The binder covers a surface of an N-acetyltransferase from Actinomycetota made of several strands, a neighbouring helical region and a long loop near the C-terminus. A structure prediction model supplies every structure and outcome here, and none has been measured at the bench.

Target: MDVKVTDVPGNKRYEARGDGGETAGFAEYRTTTDGLVVFTHTEVDPSYKGQGVGGRLVQGALDDVRAHGMRVLPVCSFVRKWIERHPDYADLVYRVEESRVTD

Starting nanobody (VHH): QVQLVESGGGLVQAGGSLRLSCAASGSTFGVEVMGWYRQAPGKQRELVAVILDRRLPDYADSVEGRSTISSDNAKNTVYLQLSSLKPEDTAVYYCNALKIVRRGRLRFYDYWGQGTQVTVSS

Here is the predicted structure of the unmutated complex.
Amino acid sequence: MDVKVTDVPGNKRYEARGDGGETAGFAEYRTTTDGLVVFTHTEVDPSYKGQGVGGRLVQGALDDVRAHGMRVLPVCSFVRKWIERHPDYADLVYRVEESRVTD
Amino acid sequence: QVQLVESGGGLVQAGGSLRLSCAASGSTFGVEVMGWYRQAPGKQRELVAVILDRRLPDYADSVEGRSTISSDNAKNTVYLQLSSLKPEDTAVYYCNALKIVRRGRLRFYDYWGQGTQVTVSS
């Protein structure tokens, strides 16, 4: 259950890797020119299911996106469901410029 | 609650062009992302293009330089222009709308059309 989540830009995905270096799961993405990360597909290796790998993967990916000052568009339903359960990450989701209505 | 109607599919020769249309109706308030996906036989459904806030497009690599997504906001319609079509573009193309409800807890809702077949002959 102890996995590390790493951005692997060469594969356009975040990967969760176990202690042996094996890939336990991944979250594929695309990056727009405006700095938006579009999560398109998430998989967890069947041998790791039920061990919290998916949640660790999404959290690690979103923490990295925040650290780089980017926003997300969760096309992938797994990422969407995770965000719905974790409101502290709702501010990362793409939104129209709504907080700066000057009048 | 959101209805999506696709049109414009059909049979086309390789190198040809098609324009797909997706008309949205119903409770469209809060629909922030619209887009097109496709599914070829035996393959997973894949993203083709999205348009954010009816103005900011993004494209899958597979259609890079050969597609344009646009919006006619007055008609609640999104278009996908496909050009330089190849046999590997053959698929059912689905319109998608992503509604984001921001009152209270953040909620996501997907709506899908029934799909329109695009067939590219060699």
């Amino acid at each position: 259950m102890d996995v590390k989540v790493t951005d692997v830009p060469g594969n356009k995905r975040y990967e969760a890797r176990g202690d042996g270096g094996e890939t336990a799961g991944f979250a594929e993405y695309r990056t727009t020119t405006d700095g938006l990360v579009v999560f398109t597909h998430t998989e967890v290796d069947p041998s790791y299911k039920g061990q919290g790998v998916g949640g660790r993967l999404v959290q690690g990916a979103l923490d990295d996106v925040r650290a780089h000052g980017m926003r997300v568009l969760p096309v992938c339903s797994f990422v969407r469901k995770w965000i719905e359960r974790h409101p502290d990450y709702a501010d990362l989701v793409y939104r129209v410029e709504e907080s700066r209505v000057t009048d | 609650q959101v209805q999506l109607v696709e049109s414009g599919g059909g049979l086309v020769q390789a190198g040809g062009s098609l324009r797909l249309s997706c008309a949205a109706s119903g409770s469209t308030f809060g629909v922030e992302v619209m887009g097109w996906y496709r599914q070829a036989p035996g393959k997973q459904r894949e993203l083709v293009a999205v348009i954010l806030d009816r103005r900011l497009p993004d494209y899958a690599d597979s259609v890079e330089g050969r597609s344009t997504i646009s919006s006619d906001n007055a008609k609640n319609t999104v278009y996908l222009q496909l050009s330089s079509l190849k046999p590997e573009d053959t698929a059912v193309y689905y319109c998608n709308a992503l509604k984001i409800v921001r009152r209270g807890r953040l909620r996501f809702y997907d709506y899908w059309g029934q799909g329109t077949q695009v067939t590219v002959s060699s």

Both chains are numbered sequentially, without an antibody numbering scheme. Substitutions are always in the binder. Each step is built on and compared with the best design so far, called the reference, which is initially the starting nanobody.

## Step 1: CDR2 and CDR3

What does D53->F + F108->I do?

Result: Predicted binding is reduced. Binder F108 lies against target P74, R80, I83, E84 and V93, with a backbone hydrogen bond to E84. Isoleucine keeps only P74 and R80, suggesting that it cannot span the ring's site. Binder F53 adds target Y94 to its V96 contact, but binder L52 loses Y94.

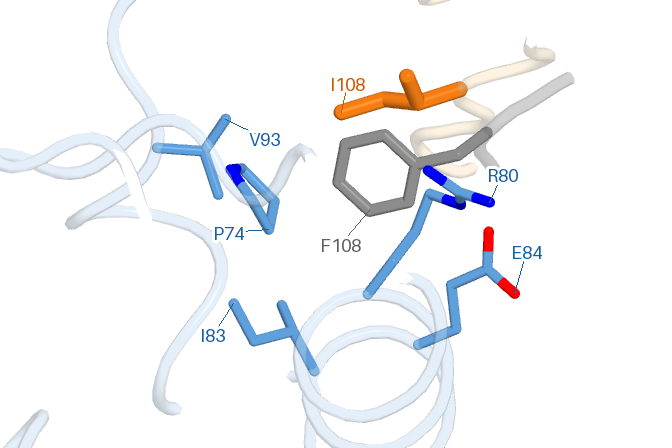
F108->I by target P74, R80, I83, E84 and V93, with the old side chain gray, the new one orange and target residues blue. Each close-up shows one of several predicted models, with close polar atoms joined by dashes; the text follows the consensus of the predictions, so the two can differ.

## Step 2: CDR3

How does R105->I + F108->D fare?

Result: Computed binding goes down sharply, and the model cannot place the binder reliably. In the reference, binder R105 hydrogen-bonds to the backbone of target E84. Aspartate at 108 would put a charge in a largely nonpolar site near that acidic residue, a plausible cost.

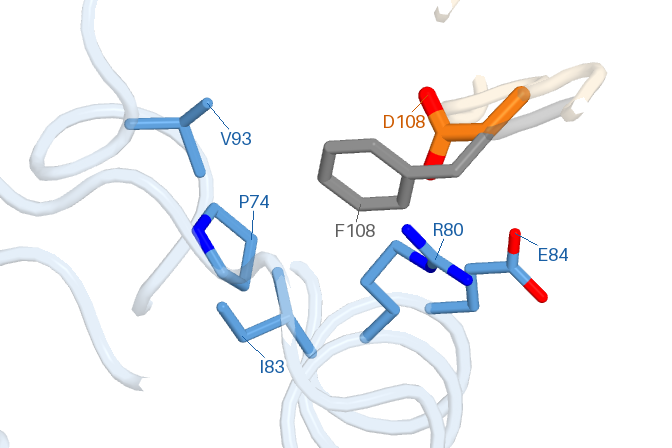
F108->D laid onto the earlier design's pose, by target P74, I83, E84 and V93.

## Step 3: CDR2 and CDR3

What follows from D58->W + R105->W + D110->Y?

Result: The modelled interface deteriorates. Binder D58 and D110 lose their salt bridges to target R30 and R80, although the new rings rest against those arginines. Binder W105 finds no lasting partner, and binder Y59 loses its backbone hydrogen bond to target R30. Any of these losses could contribute.

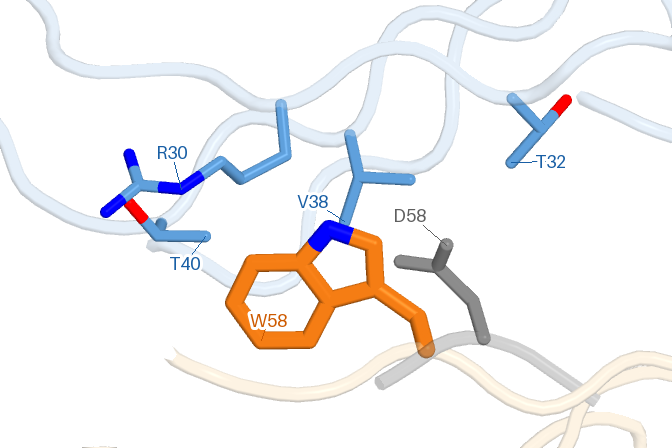
D58->W beside target R30, T32, V38 and T40.

## Step 4: CDR2 and CDR3

What is the effect of L52->I + R107->S + F108->L?

Result: Predicted affinity decreases, and the variant's position is too uncertain to read contacts from. In the reference, binder L52 touches target L73 and Y94, while binder R107 only grazes target E84. Removing the broadly engaged ring at 108 is the likeliest cause.

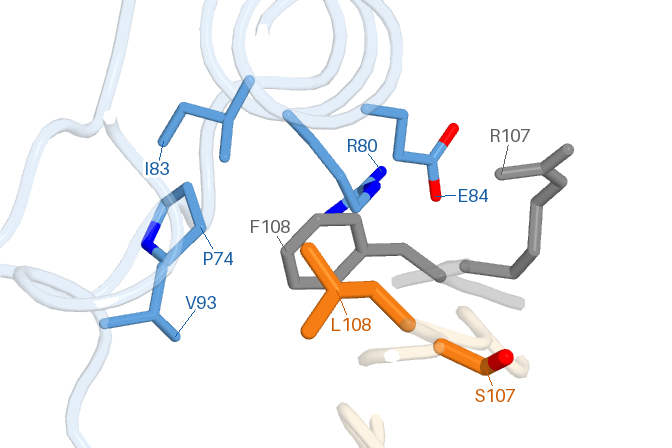
F108->L + R107->S near target P74, R80, I83, E84 and V93.

## Step 5: CDR2 and CDR3

Where does D53->E + L98->P + R105->Y lead?

Result: The set is predicted to impair binding severely, with no dependable binding mode. In the reference, binder D53 meets target V96 and binder L98 meets target R80. Proline restricts the backbone and might distort the base of CDR3, but its effect is not isolated.

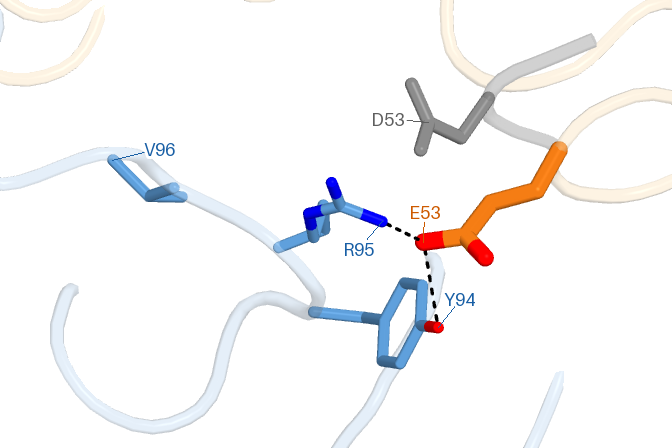
D53->E near target Y94, R95 and V96.

## Step 6: CDR2 and CDR3

What happens with Y59->R + L98->Y?

Result: Predicted binding is essentially unchanged, though the binder shifts. Its residue 98 moves from target R80 to V75. Target R30 loses both the backbone hydrogen bond from binder position 59 and the salt bridge with binder D58. The contacts do not explain why this costs so little.

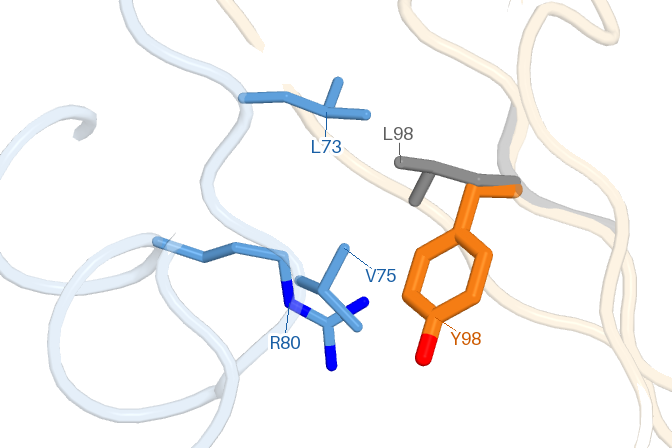
L98->Y beside target L73, V75 and R80.

## Step 7: CDR2 and CDR3

How does the model respond to L56->R + F108->Y?

Result: Computed binding drops steeply, and no trustworthy placement emerges. Binder L56 has no stable contact to lose. Tyrosine keeps a ring at 108 but adds a hydroxyl, which may fit poorly among target P74, I83 and V93. The new charge at 56 could also be responsible.

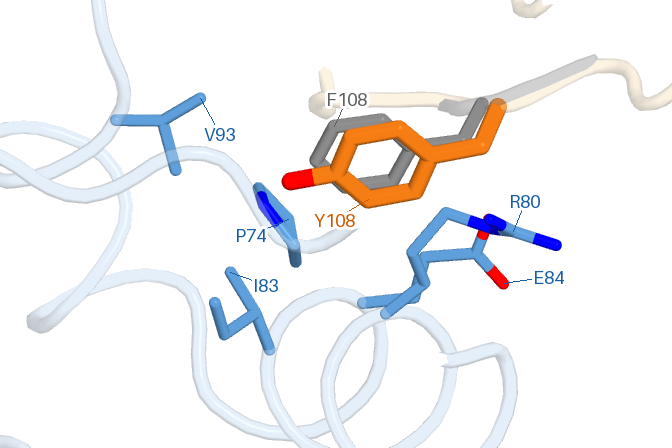
F108->Y near target P74, R80, I83, E84 and V93.

## Step 8: CDR2 and CDR3

What comes of L52->I + D58->Y + R107->F?

Result: Predicted affinity stays about level, with the binder repositioned. Binder I52 keeps target L73 and trades Y94 for V38, while binder Y58 replaces the salt bridge with packing against target R30 and T40. Binder F107 hardly engages. New polar links to target Y94 and D34 may offset those lost at K12 and R30.

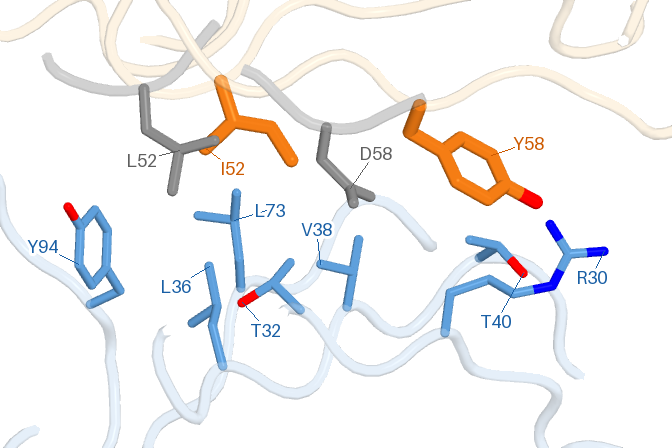
L52->I + D58->Y among target R30, V38, T40, L73 and Y94.

## Step 9: CDR3

What does L106->V + F108->N + D110->M do?

Result: The modelled interface deteriorates badly, and the binder's location becomes uncertain. In the reference, binder L106 and F108 both cover target V93, and binder D110 pairs with target R80. Smaller side chains and a missing charge probably weaken this whole stretch of CDR3.

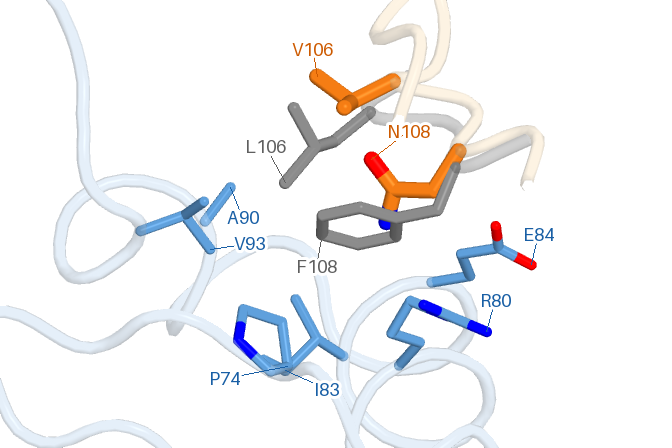
F108->N + L106->V laid onto the earlier design's pose, by target P74, I83, A90 and V93.

## Step 10: CDR2 and CDR3

How does L52->Y + Y59->T + L106->N fare?

Result: Predicted binding is reduced. Binder Y52 keeps target L73 and exchanges Y94 for L36, and binder T59 retains the backbone hydrogen bond to target R30. Binder N106 still touches target V93 but now hydrogen-bonds to the backbone of A90, perhaps a poor exchange for leucine's nonpolar packing.

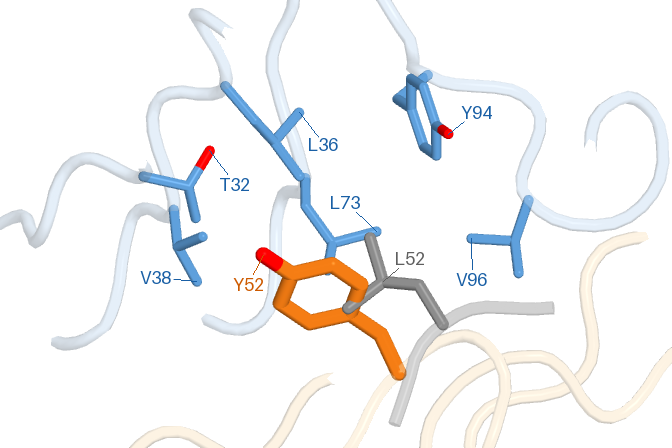
L52->Y beside target L36, L73 and Y94.

## Step 11: Across the CDRs

What follows from V33->S + D58->M + R105->F?

Result: Computed binding holds roughly steady. Binder S33 nearly loses target L73, and binder F105 gives up the hydrogen bond to target E84 while just brushing P87. Binder M58 loses its salt bridge but spreads over target R30, V38 and T40, which may compensate.

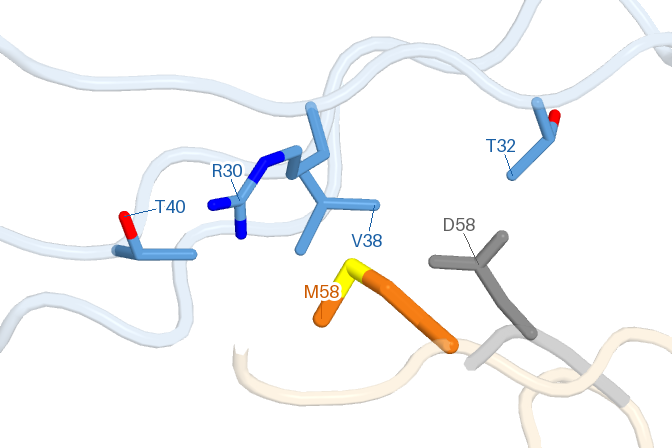
D58->M beside target R30, T32, V38 and T40.

## Step 12: CDR1 and CDR2

What is the effect of G30->N + L52->I + D58->F?

Result: Predicted binding is improved, and this design becomes the reference. Binder I52 sits against target V38 and L73, and binder F58 against target R30 and T40. Salt bridges from binder 58 to target R30 and from binder D61 to target K12 disappear. Binder position 30 stays out of steady contact.

Nonpolar cover of the strands may explain the gain, since arginine and threonine both offer carbon surface to a ring. Yet step 8 makes similar contacts without a gain, so no single substitution can be credited.

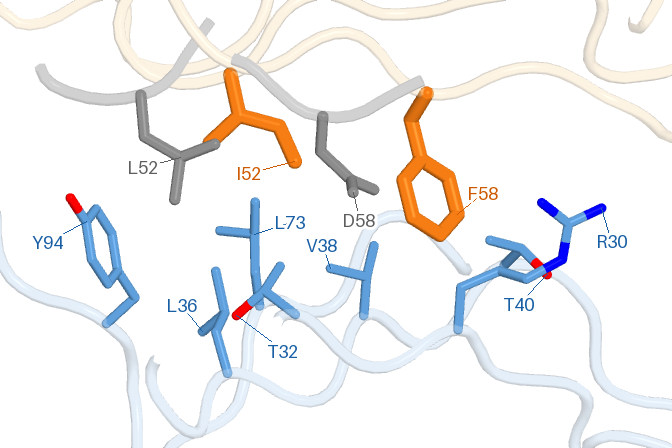
L52->I + D58->F among target R30, V38, T40, L73 and Y94.

## Step 13: CDR1 and CDR3

Where does E32->W + L106->T + F108->V lead?

Result: Predicted affinity decreases greatly, and the model settles on no reliable arrangement. Tryptophan adds bulk where binder E32 meets target V96. The short, branched replacements at 106 and 108 probably cannot cover the target surface around A90, V93 and P74.

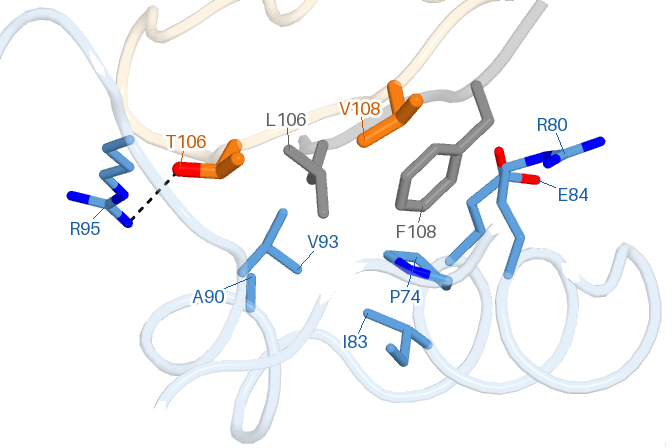
F108->V + L106->T near target P74, I83, A90 and V93.

## Step 14: CDR1 and CDR2

What happens with E32->Q + Y59->V?

Result: The modelled interface improves, and both substitutions enter the reference. Binder Q32 leaves target V96 and only skims R95. Binder V59 keeps the hydrogen bond to target R30, which uses the backbone and needs no ring. With binder I52 also losing target V38, the contacts do not account for the gain.

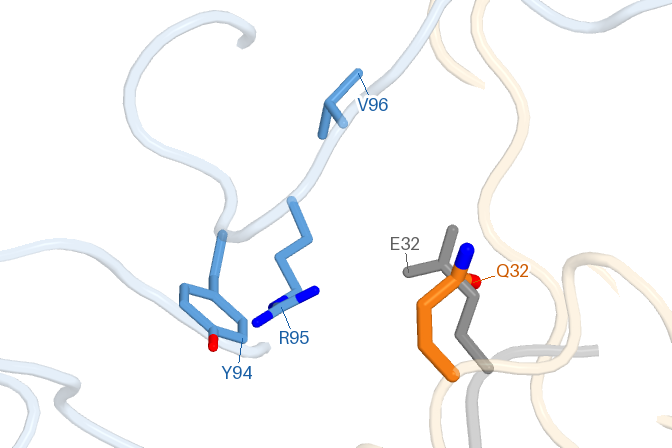
E32->Q beside target Y94, R95 and V96.

## Step 15: CDR3

How does the model respond to V101->R + R103->G + L106->P?

Result: Computed binding goes far down. Binder positions 101 and 103 have little or no contact before or after. Binder L106 reaches target A90, V93 and V96 in this reference, whereas proline keeps only A90. Lost packing is a likely cause, possibly along with altered loop shape.

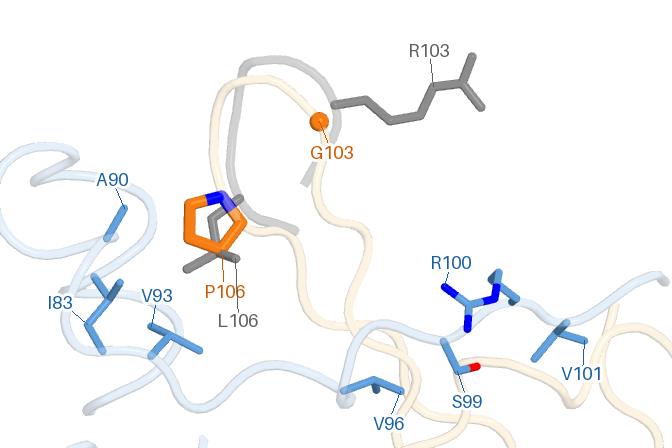
L106->P + R103->G near target A90, V93, V96 and S99.

## Step 16: CDR2 and CDR3

What comes of R55->G + V101->S?

Result: Predicted binding is about the same, so the reference stays. Glycine removes a salt bridge to target D34 but also a like-charge approach to target R95, and these effects may cancel. Binder position 101 remains unengaged, and binder F58 slips off target T40.

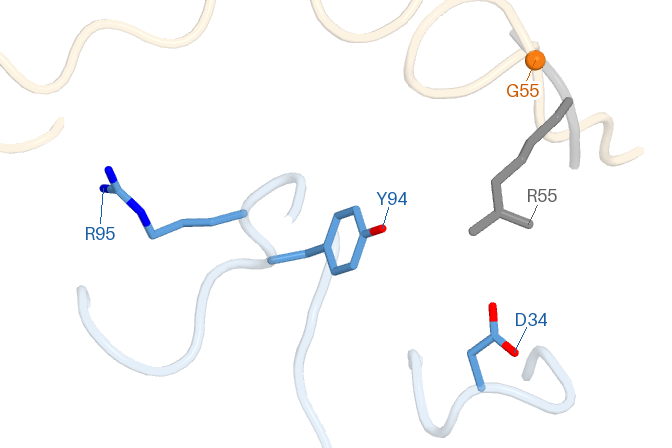
R55->G beside target D34, Y94 and R95.

## Step 17: CDR3

What does L106->V + F108->L do?

Result: The pair is predicted to impair binding strongly. Binder V106 holds only target A90. Binder L108 touches target I83 and V93 but loses P74, R80 and E84, including the backbone hydrogen bond. New contacts with target V75 do not compensate. Both replacements are hydrophobic, so size and shape appear to matter too.

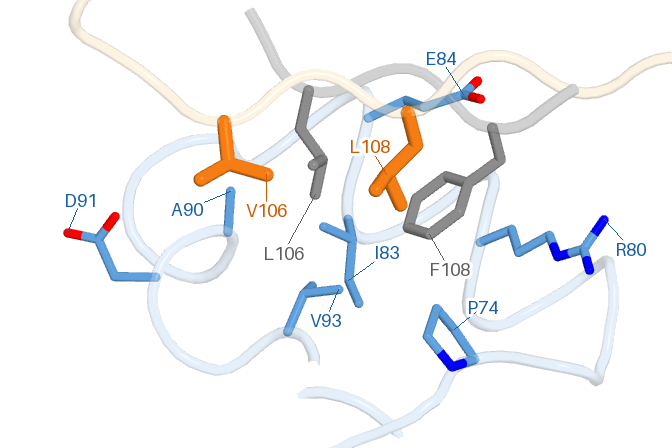
F108->L + L106->V among target P74, R80, I83, E84, A90 and V93.

## Step 18: CDR1 and CDR3

How does S27->N + L106->T + D110->W fare?

Result: Predicted affinity falls markedly. Binder T106 loses target V93 and V96, merely grazing E84 and A90. Binder W110 lies against target V75 and R80 without the salt bridge, and binder L98 loses R80. These changes probably outweigh the loss of a faint contact between binder position 27 and target D103.

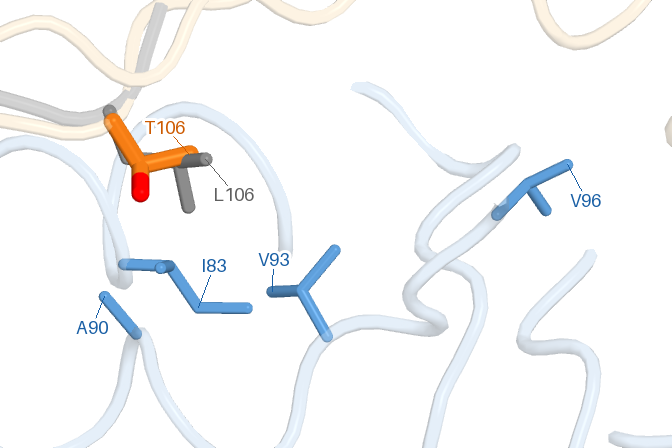
L106->T near target I83, A90, V93 and V96.

## Step 19: CDR2

What follows from D53->H + L56->E + P57->A?

Result: Computed binding goes up, and all three substitutions are kept. Binder L56 only brushes target D34, whereas glutamate lies along target T32 and T33 and hydrogen-bonds to both the side chain and backbone of T33. Its carboxylate suits these polar groups, though acidic target D34 is close.

Binder H53 still rests on target Y94 but gives up aspartate's hydrogen bond to it and the salt bridge to target R95. Binder position 57 has no steady partner either way. The bonds to target T33 are a plausible, but not isolated, source of the gain.

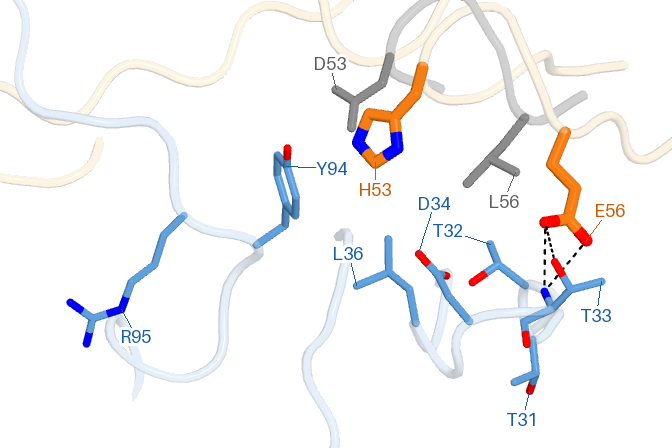
L56->E + D53->H beside target T32, T33, D34, Y94 and R95.

## What the predictions favor

The best design carries G30->N + E32->Q + L52->I + D53->H + L56->E + P57->A + D58->F + Y59->V. Its predicted binding is far better than that of the starting nanobody, and its interface is modelled with confidence.

Final design: QVQLVESGGGLVQAGGSLRLSCAASGSTFNVQVMGWYRQAPGKQRELVAVIIHRREAFVADSVEGRSTISSDNAKNTVYLQLSSLKPEDTAVYYCNALKIVRRGRLRFYDYWGQGTQVTVSS

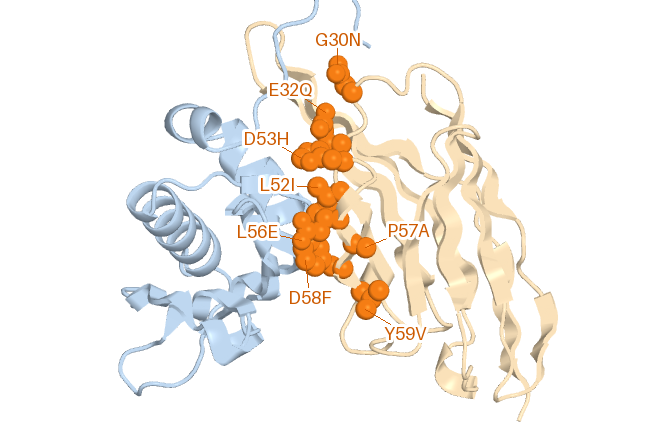
The whole final complex, with the target pale blue, the binder pale orange and side chains that differ from the start as orange spheres.

Every step changes several residues, so these preferences are inferred from combinations. In CDR3, the predictions favor phenylalanine at 108 against target P74, R80, E84 and V93, leucine at 106 against target A90 and V93, and aspartate at 110 paired with target R80. Every variant that replaces one of these has lower predicted binding.

CDR2 is more adaptable. The favored combination has isoleucine at 52 on target V38 and L73, histidine at 53 on target Y94, and glutamate at 56 bonded to target T33. Target R30 takes packing from phenylalanine at 58, a backbone hydrogen bond from position 59 and a salt bridge from framework D61, which again pairs with target K12. The charges at binder 55, 58 and 105 can each be lost in variants with no clear predicted cost.

The predictions argue against smaller or more polar side chains at binder 106 and 108, proline at 98 or 106, and trading the charge at 110 for bulk.